Biochemist: The target is a BLUF domain-containing protein from Polynucleobacter: MYQLIYVSSAVMNFARPEFMELALHTGARNVKFGITGMLVFKDGSFMQVLEGNEEIIKTLYAKIEVDPRHTLVSVIHEGEISMREYGSWAMTYFNHDTEQYDHIAYPTQVL

The starting antibody Fv, numbered sequentially along each chain, is: VH: QITLKESGPTLVKPTQTLTLTCTFSGFSLSGSYFIASWIRQPPGKALEWLASILSNGNTAYNPSLKSRLTVTKDTSKNQVVLTMTNMDPVDTATYYCAREDYGEFDYWGQGTLVTVSS VL: DIQMTQSPSSLSTSVGDRVTITCRASQDVRNVLAWYQQKPGKAPKLLIYDNTILQSGVASRFSGSGSGTDFTFTISSLQPEDVATYFCQQYGKNPPTFGQGTKLEIK

Computed backbone of the complex, before any changes:
Amino acid sequence: MYQLIYVSSAVMNFARPEFMELALHTGARNVKFGITGMLVFKDGSFMQVLEGNEEIIKTLYAKIEVDPRHTLVSVIHEGEISMREYGSWAMTYFNHDTEQYDHIAYPTQVL
Amino acid sequence: QITLKESGPTLVKPTQTLTLTCTFSGFSLSGSYFIASWIRQPPGKALEWLASILSNGNTAYNPSLKSRLTVTKDTSKNQVVLTMTNMDPVDTATYYCAREDYGEFDYWGQGTLVTVSS
Amino acid sequence: DIQMTQSPSSLSTSVGDRVTITCRASQDVRNVLAWYQQKPGKAPKLLIYDNTILQSGVASRFSGSGSGTDFTFTISSLQPEDVATYFCQQYGKNPPTFGQGTKLEIK
Repeated sequence: MYQLIYVSSAVMNFARPEFMELALHTGARNVKFGITGMLVFKDGSFMQVLEGNEEIIKTLYAKIEVDPRHTLVSVIHEGEISMREYGSWAMTYFNHDTEQYDHIAYPTQVL
Repeated sequence: QITLKESGPTLVKPTQTLTLTCTFSGFSLSGSYFIASWIRQPPGKALEWLASILSNGNTAYNPSLKSRLTVTKDTSKNQVVLTMTNMDPVDTATYYCAREDYGEFDYWGQGTLVTVSS
Repeated sequence: DIQMTQSPSSLSTSVGDRVTITCRASQDVRNVLAWYQQKPGKAPKLLIYDNTILQSGVASRFSGSGSGTDFTFTISSLQPEDVATYFCQQYGKNPPTFGQGTKLEIK
């Protein structure tokens, strides 16, 4: 089991509806490849935790690194882990209007 | 079924601006996450990526052509538009639009041949 | 830009034969490589992405292998409908770049 955590700066800000669409797309893909973790978006910044098969995670990170949605991509942690810290895929958005984090658990993990 | 179709002029004179439109069917660009791309293929040569546009409006351009390219979207018309300035005979190619899924292109239009000649 | 070099440039074999096409990148692209099939007058069709993952609806006789800079596309048993040009694409570094293609024919 492999874990990789990165941070990056979004090239353009995401409004809440646009982030929700990204969340749904990302969740569907991650379930397909057995990836768990989370994506956090706040104040133009991304943080993502990816857990799963090492080769799959490294291949996904290589694609993330060149993704035009963000820049200044930096790995802050990676390595083998004995068990998952995240049981499913989750998305988190900081809502400036309510000063609270909106959380989305991706429901397809229930199967 | 998702389909893409390119439309625009098939003949352009040198120095003119090319505008191509990609229309999506079977997939709504409104309220959906997407990455749409333009790729060209000169006769007998390799494909060349030109530009991409994301649902949030981010764009990416081939650095060798960046000064000549603009990509925009009109999600209400289900369209993505490429503009390429200062056309030259070497720009003669089949122009494709495609949907990108993390770098690979999973759906392609049929392509449109654009000839640049005086 | 990363140069993608395919070999052979053309290939003629018999139905039922194993077909192997190679693609070499000028720099390490890790596993971020795709294979396409293009028939004359048609748009490319994605067969394999992330080096080894078969696109939905693609026959299991197609496969990809390799890593880093050297990649192999294989048809385990050539069928008449496989006559086409095949090419690779790296998307591990910007800009994405394509191989020049391998034309596959049946004897």

Structural biologist: All structures and binding outcomes here are computed predictions, with no experimental support.

Biochemist: The first trial is V to D at position L:32, where L: marks the light chain, H: the heavy, and target residues have no prefix. The valine rests against K63. Would you call the result a stronger or weaker binder?

Structural biologist: Far weaker in the prediction, with no reliable pose. Despite the nearby lysine, aspartate probably pays too much to shed its water.

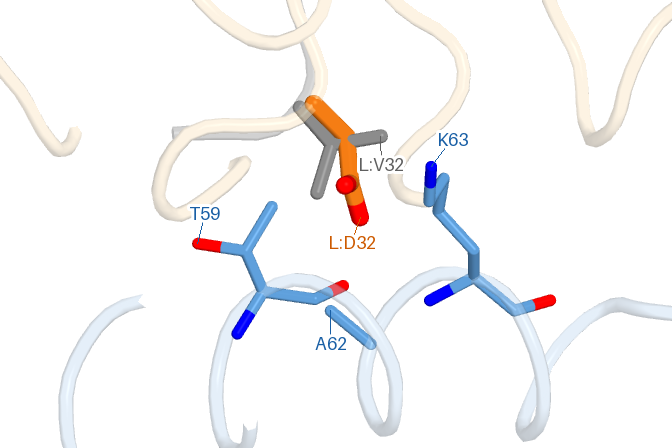
V to D at position L:32, overlaid on the earlier pose, with the old side chain gray, the new orange, and target residues T59, A62 and K63 blue. These views use one predicted model apiece and draw its polar contacts as dashes; some don't hold up in repeat predictions, and the text doesn't count them.

Biochemist: L:I53 touches F33. Weaker or stronger with I to W at position L:53?

Structural biologist: Neither, as modelled. Tryptophan still meets F33, and H:Y102 gains a hydrogen bond to T26, but the extra bulk seems to offer little.

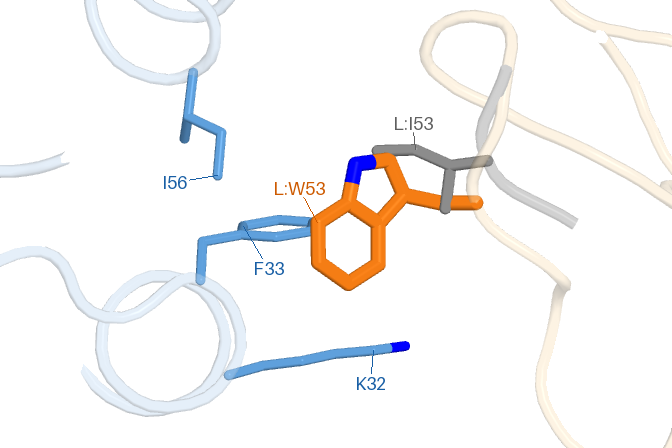
I to W at position L:53, with K32, F33 and I56.

Biochemist: H:G31 only grazes E21. Which way does binding move with G to A at position H:31?

Structural biologist: Predicted binding stays about level. Alanine also just brushes E21, its methyl presumably too short to matter.

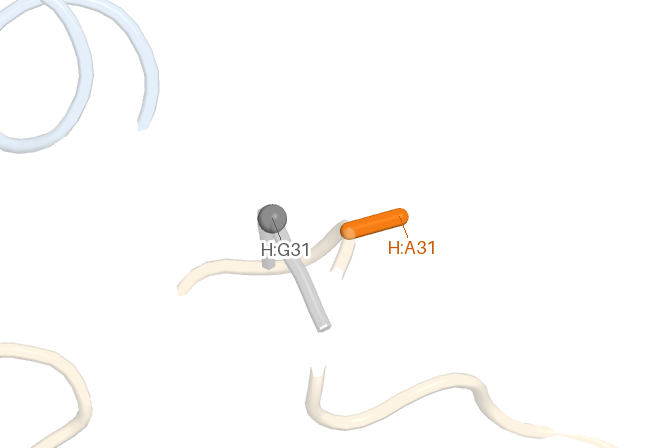
G to A at position H:31, with no target residue close enough to draw.

Biochemist: Should I expect G to N at position H:31, at that same glancing contact, to leave binding intact or change it?

Structural biologist: Expect it intact. Asparagine skims P17 and E21, apparently too lightly to help, while L:N94 loses its packing against V66.

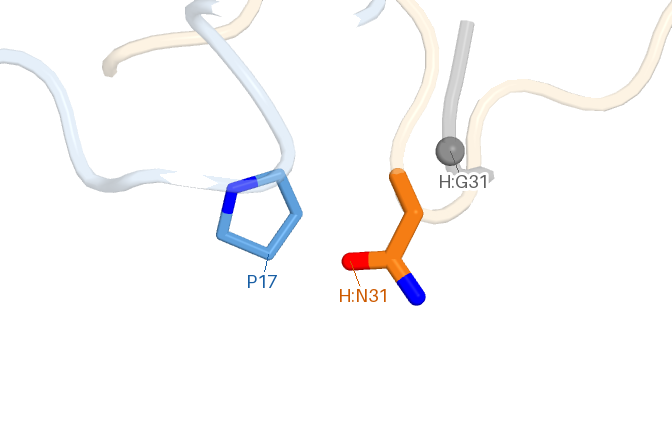
G to N at position H:31, beside P17.

Biochemist: L:Y91 lies against K63. Is Y to G at position L:91 predicted to strengthen or weaken binding?

Structural biologist: Predicted to strengthen it, making this the current lead. Glycine hardly reaches V66, but K63 gains a salt bridge with H:E104 and a backbone hydrogen bond with H:Y102. Removing the ring plausibly lets the heavy chain's CDR3 loop engage the lysine.

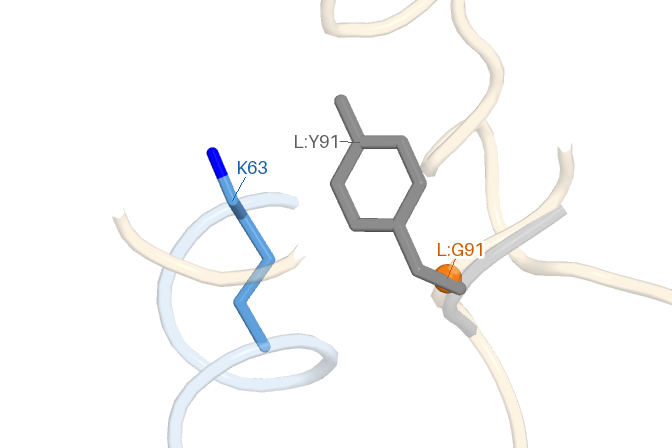
Y to G at position L:91, beside K63.

Biochemist: Next come D to N at position H:101, D to E at position L:50 and G to S at position L:92, together. H:D101 hydrogen-bonds to H25, L:D50 touches T59 and salt-bridges K63, and L:G92 grazes V66. Does the combination damage the interface?

Structural biologist: Yes, predicted binding suffers badly, and no convincing pose emerges. Losing one carboxylate or moving another could disrupt polar contacts, but no single substitution can be blamed.

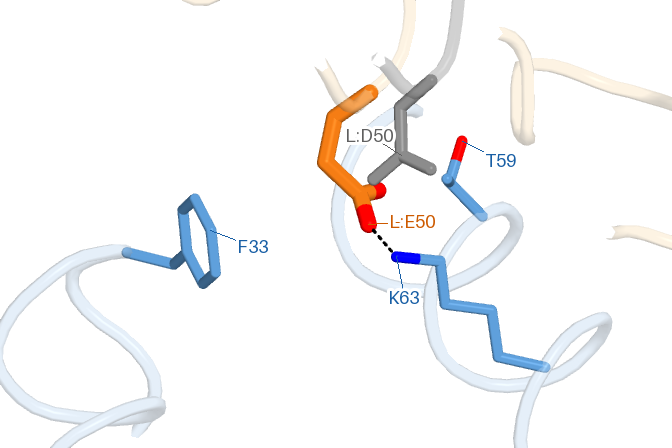
D to E at position L:50, with F33, T59 and K63.

Biochemist: H:N58 contacts V11 and M12 and hydrogen-bonds to the P68 backbone. Would N to S at position H:58 give a stronger or weaker binder?

Structural biologist: Neither; the prediction is comparable, so the current lead keeps asparagine. Serine settles against R69 and H:A60 against P68, perhaps offsetting the lost contacts.

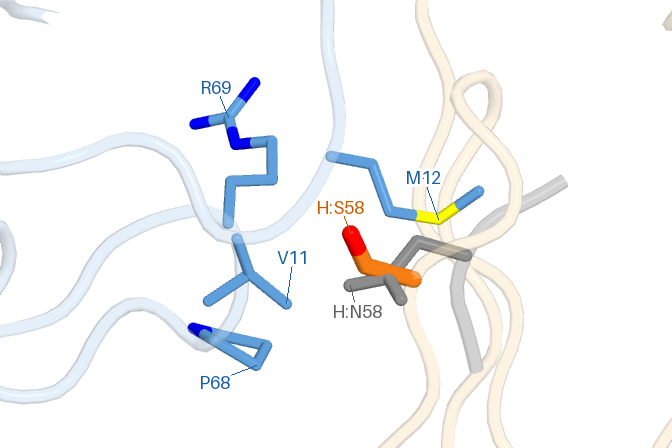
N to S at position H:58, with V11, M12, P68 and R69.

Biochemist: Weaker or stronger with G to D at position L:92, where glycine brushes V66?

Structural biologist: Much weaker, as computed, with no trustworthy placement. The loop may lack room for a side chain or need glycine's flexibility.

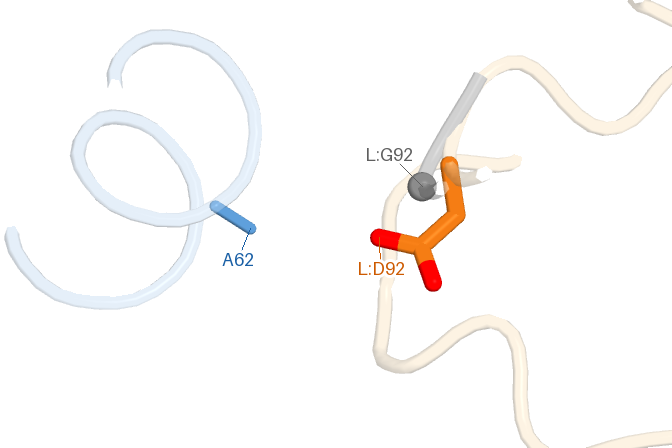
G to D at position L:92, near A62.

Biochemist: L:D50 sits against T59 and pairs with K63. Which direction does binding take with D to T at position L:50?

Structural biologist: Sharply downward in the prediction, and the pose becomes uncertain. Neutral threonine cannot form the salt bridge, which suggests that this charge pair anchors the interface.

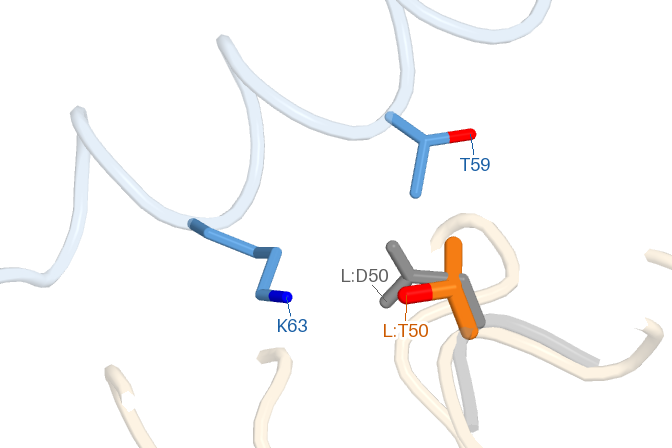
D to T at position L:50, overlaid on the earlier pose, with T59 and K63.

Biochemist: H:N56 lightly touches M12 and F14. Should N to D at position H:56 leave binding intact or change it?

Structural biologist: Change it for the better, as modelled, so it joins L:G91 in the current lead. Aspartate fits against F14 and R69. H:N58 trades its bond to the P68 backbone for contact with R69, and H:A60 meets P68. The negative charge probably suits the arginine, though no salt bridge appears.

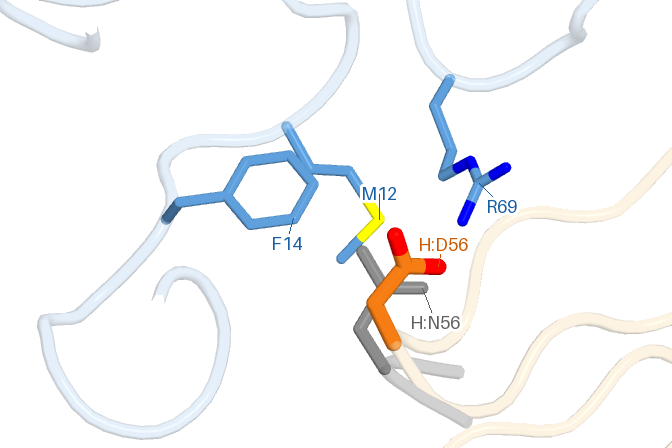
N to D at position H:56, with M12, F14 and R69.

Biochemist: H:Y33 nestles among L22, H25 and R69, hydrogen-bonding to the arginine. Is Y to S at position H:33 predicted to strengthen or weaken binding?

Structural biologist: Predicted to weaken it. Serine makes a backbone hydrogen bond with E21, and H:I35 reaches P68 and R69, but H:D56 and H:N58 both lose R69. The rearrangement apparently cannot replace the ring's broad packing.

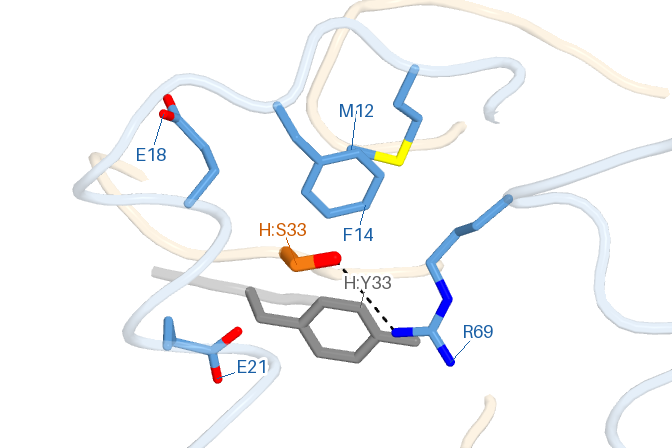
Y to S at position H:33, with the old binder overlaid on the new pose, near F14, E18, E21 and R69.

Biochemist: H:D101 hydrogen-bonds to H25. Can you tell me whether D to G at position H:101 damages the interface?

Structural biologist: Yes, expected binding falls steeply, leaving no dependable pose. Glycine removes the carboxylate and may also loosen the loop.

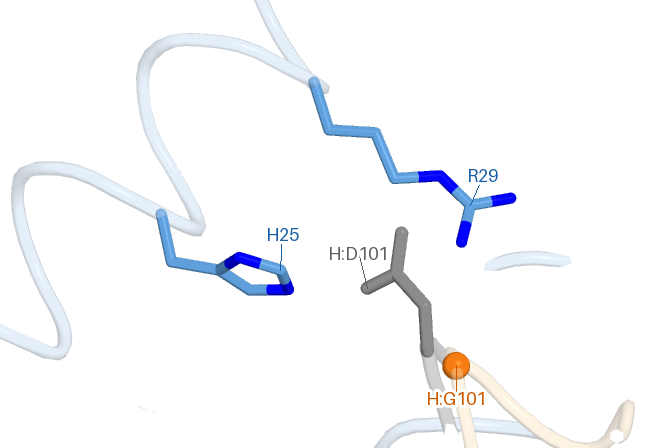
D to G at position H:101, with H25 and R29.

Biochemist: H:D56 contacts F14 and R69. With D to V at position H:56, would you call the binder stronger or weaker?

Structural biologist: Weaker, by prediction. Valine lies against M12 and F14, but both it and H:N58 are out of contact with R69. Hydrophobic packing seems a poor exchange for the charge.

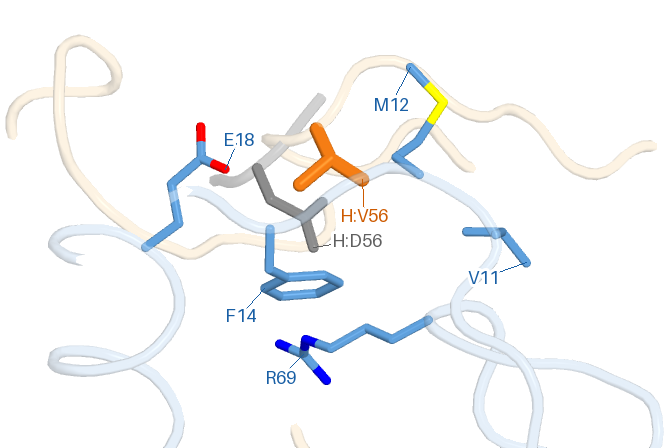
D to V at position H:56, with M12, F14 and R69.

Biochemist: In the current lead, H:N58 touches M12 and R69. Weaker or stronger with N to S at position H:58 on this background?

Structural biologist: Weaker in the model. Serine scarcely reaches either residue, and H:Y33 loses L22. Earlier, serine brought a new R69 contact; with H:D56 present, asparagine already supplies it, so shortening probably brings only losses.

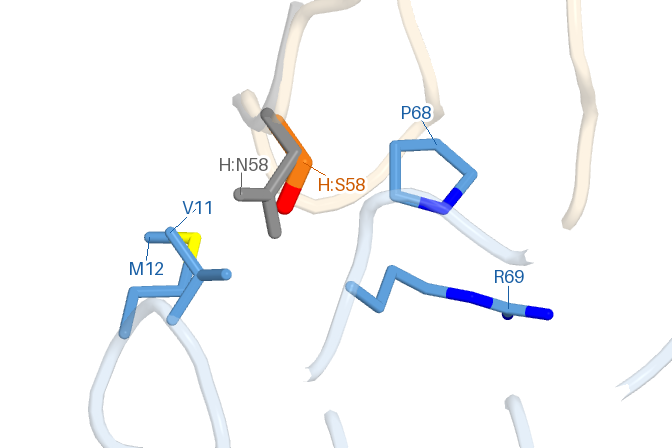
N to S at position H:58, near V11, M12, P68 and R69.

Biochemist: The framework residue L:Y49 hydrogen-bonds to K32 and leans on F33. Which way does binding go with Y to R at position L:49?

Structural biologist: Downward, as predicted. Arginine puts positive charge near K63, while H:Y33 loses L22 and H:D101 loses its bond to H25. Repulsion and the missing aromatic contact are likely causes.

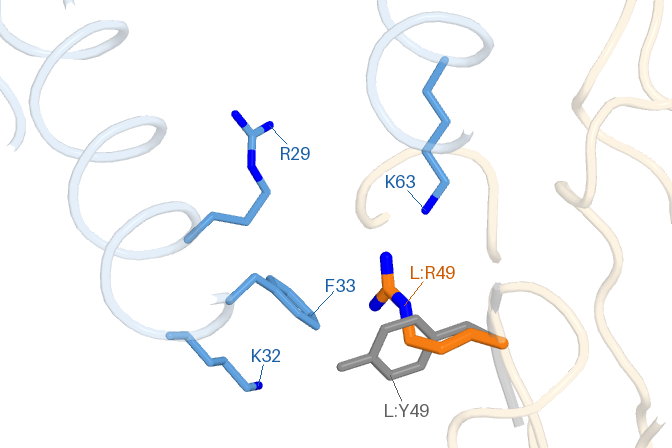
Y to R at position L:49, with R29, K32, F33 and K63.

Biochemist: Now take D to Y at position H:56, D to E at position L:50 and N to Y at position L:94. H:D56 touches F14 and R69, L:D50 meets T59 and now salt-bridges R29 and K63, and L:N94 contacts V66 and bonds to its backbone. Should I expect binding to change?

Structural biologist: Expect a large change for the worse. L:E50 keeps the salt bridges, but H:Y56 meets M12 and F14 without R69, H:N58 loses M12 and R69, and L:Y94 merely grazes V66. Those losses may explain it, though the substitutions' effects cannot be separated.

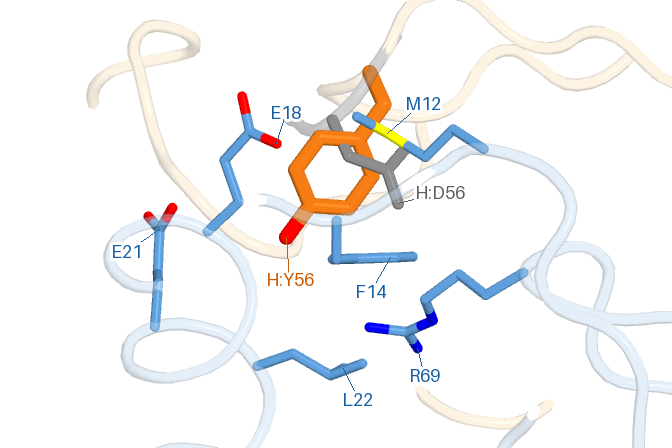
D to Y at position H:56, with M12, F14, E18 and R69.

Biochemist: Another trial combines G to L at position H:31, S to A at position H:55 and N to K at position L:31. H:G31 brushes E21, H:S55 has no consistent contact, and L:N31 hydrogen-bonds to E55. Is this predicted to strengthen or weaken binding?

Structural biologist: Predicted to strengthen it, so all three enter the current lead. H:L31 rests on E21, H:A55 meets M12, and L:K31 salt-bridges E55. H:S32 gains hydrogen bonds with E18 and E21, while H:Y33 and H:D56 give up side-chain contacts with R69. Added packing and charge pairing could both contribute, but none of the substitutions is isolated.

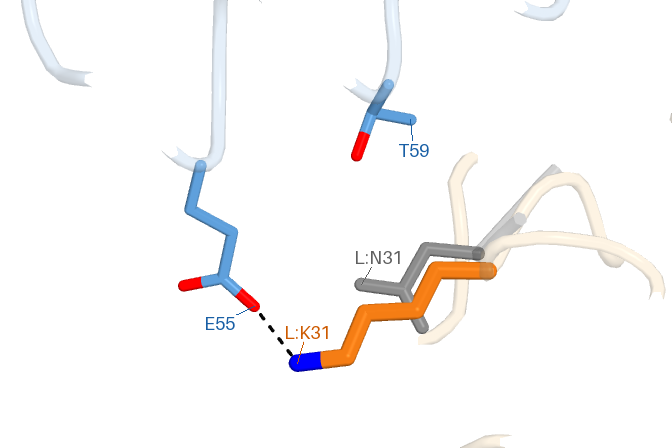
N to K at position L:31, with E55 and T59.

Biochemist: Which design is best overall?

Structural biologist: That one, carrying H:L31, H:A55, H:D56, L:K31 and L:G91. Its interface is confidently modelled, and its predicted binding is far better than the start's: VH: QITLKESGPTLVKPTQTLTLTCTFSGFSLSLSYFIASWIRQPPGKALEWLASILADGNTAYNPSLKSRLTVTKDTSKNQVVLTMTNMDPVDTATYYCAREDYGEFDYWGQGTLVTVSS VL: DIQMTQSPSSLSTSVGDRVTITCRASQDVRKVLAWYQQKPGKAPKLLIYDNTILQSGVASRFSGSGSGTDFTFTISSLQPEDVATYFCQQGGKNPPTFGQGTKLEIK

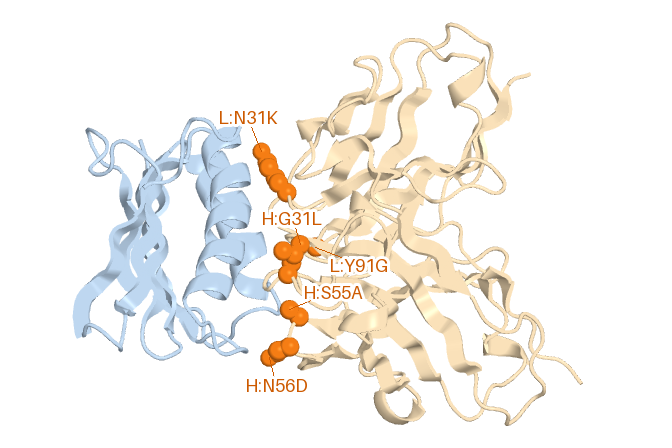
The whole final complex, with the target pale blue, the binder pale orange and side chains that differ from the start as orange spheres.

Biochemist: What does this target want from a binder?

Structural biologist: The predictions favor acids facing its basic residues: L:D50 and H:E104 at R29 and K63, and H:D101 at R69 and the neighboring H25. Conversely, L:R30 and L:K31 pair with E65 and E55. They favor aromatic rings at H:33, against L22 and H25, and at L:49, against F33. Glycine suits L:91 and L:92, and aspartate suits H:56, with asparagine kept at H:58.

They argue against acids at L:32 or L:92, positive charge at L:49, removing the carboxylates at L:50 or H:101, and a hydrophobic replacement at H:56.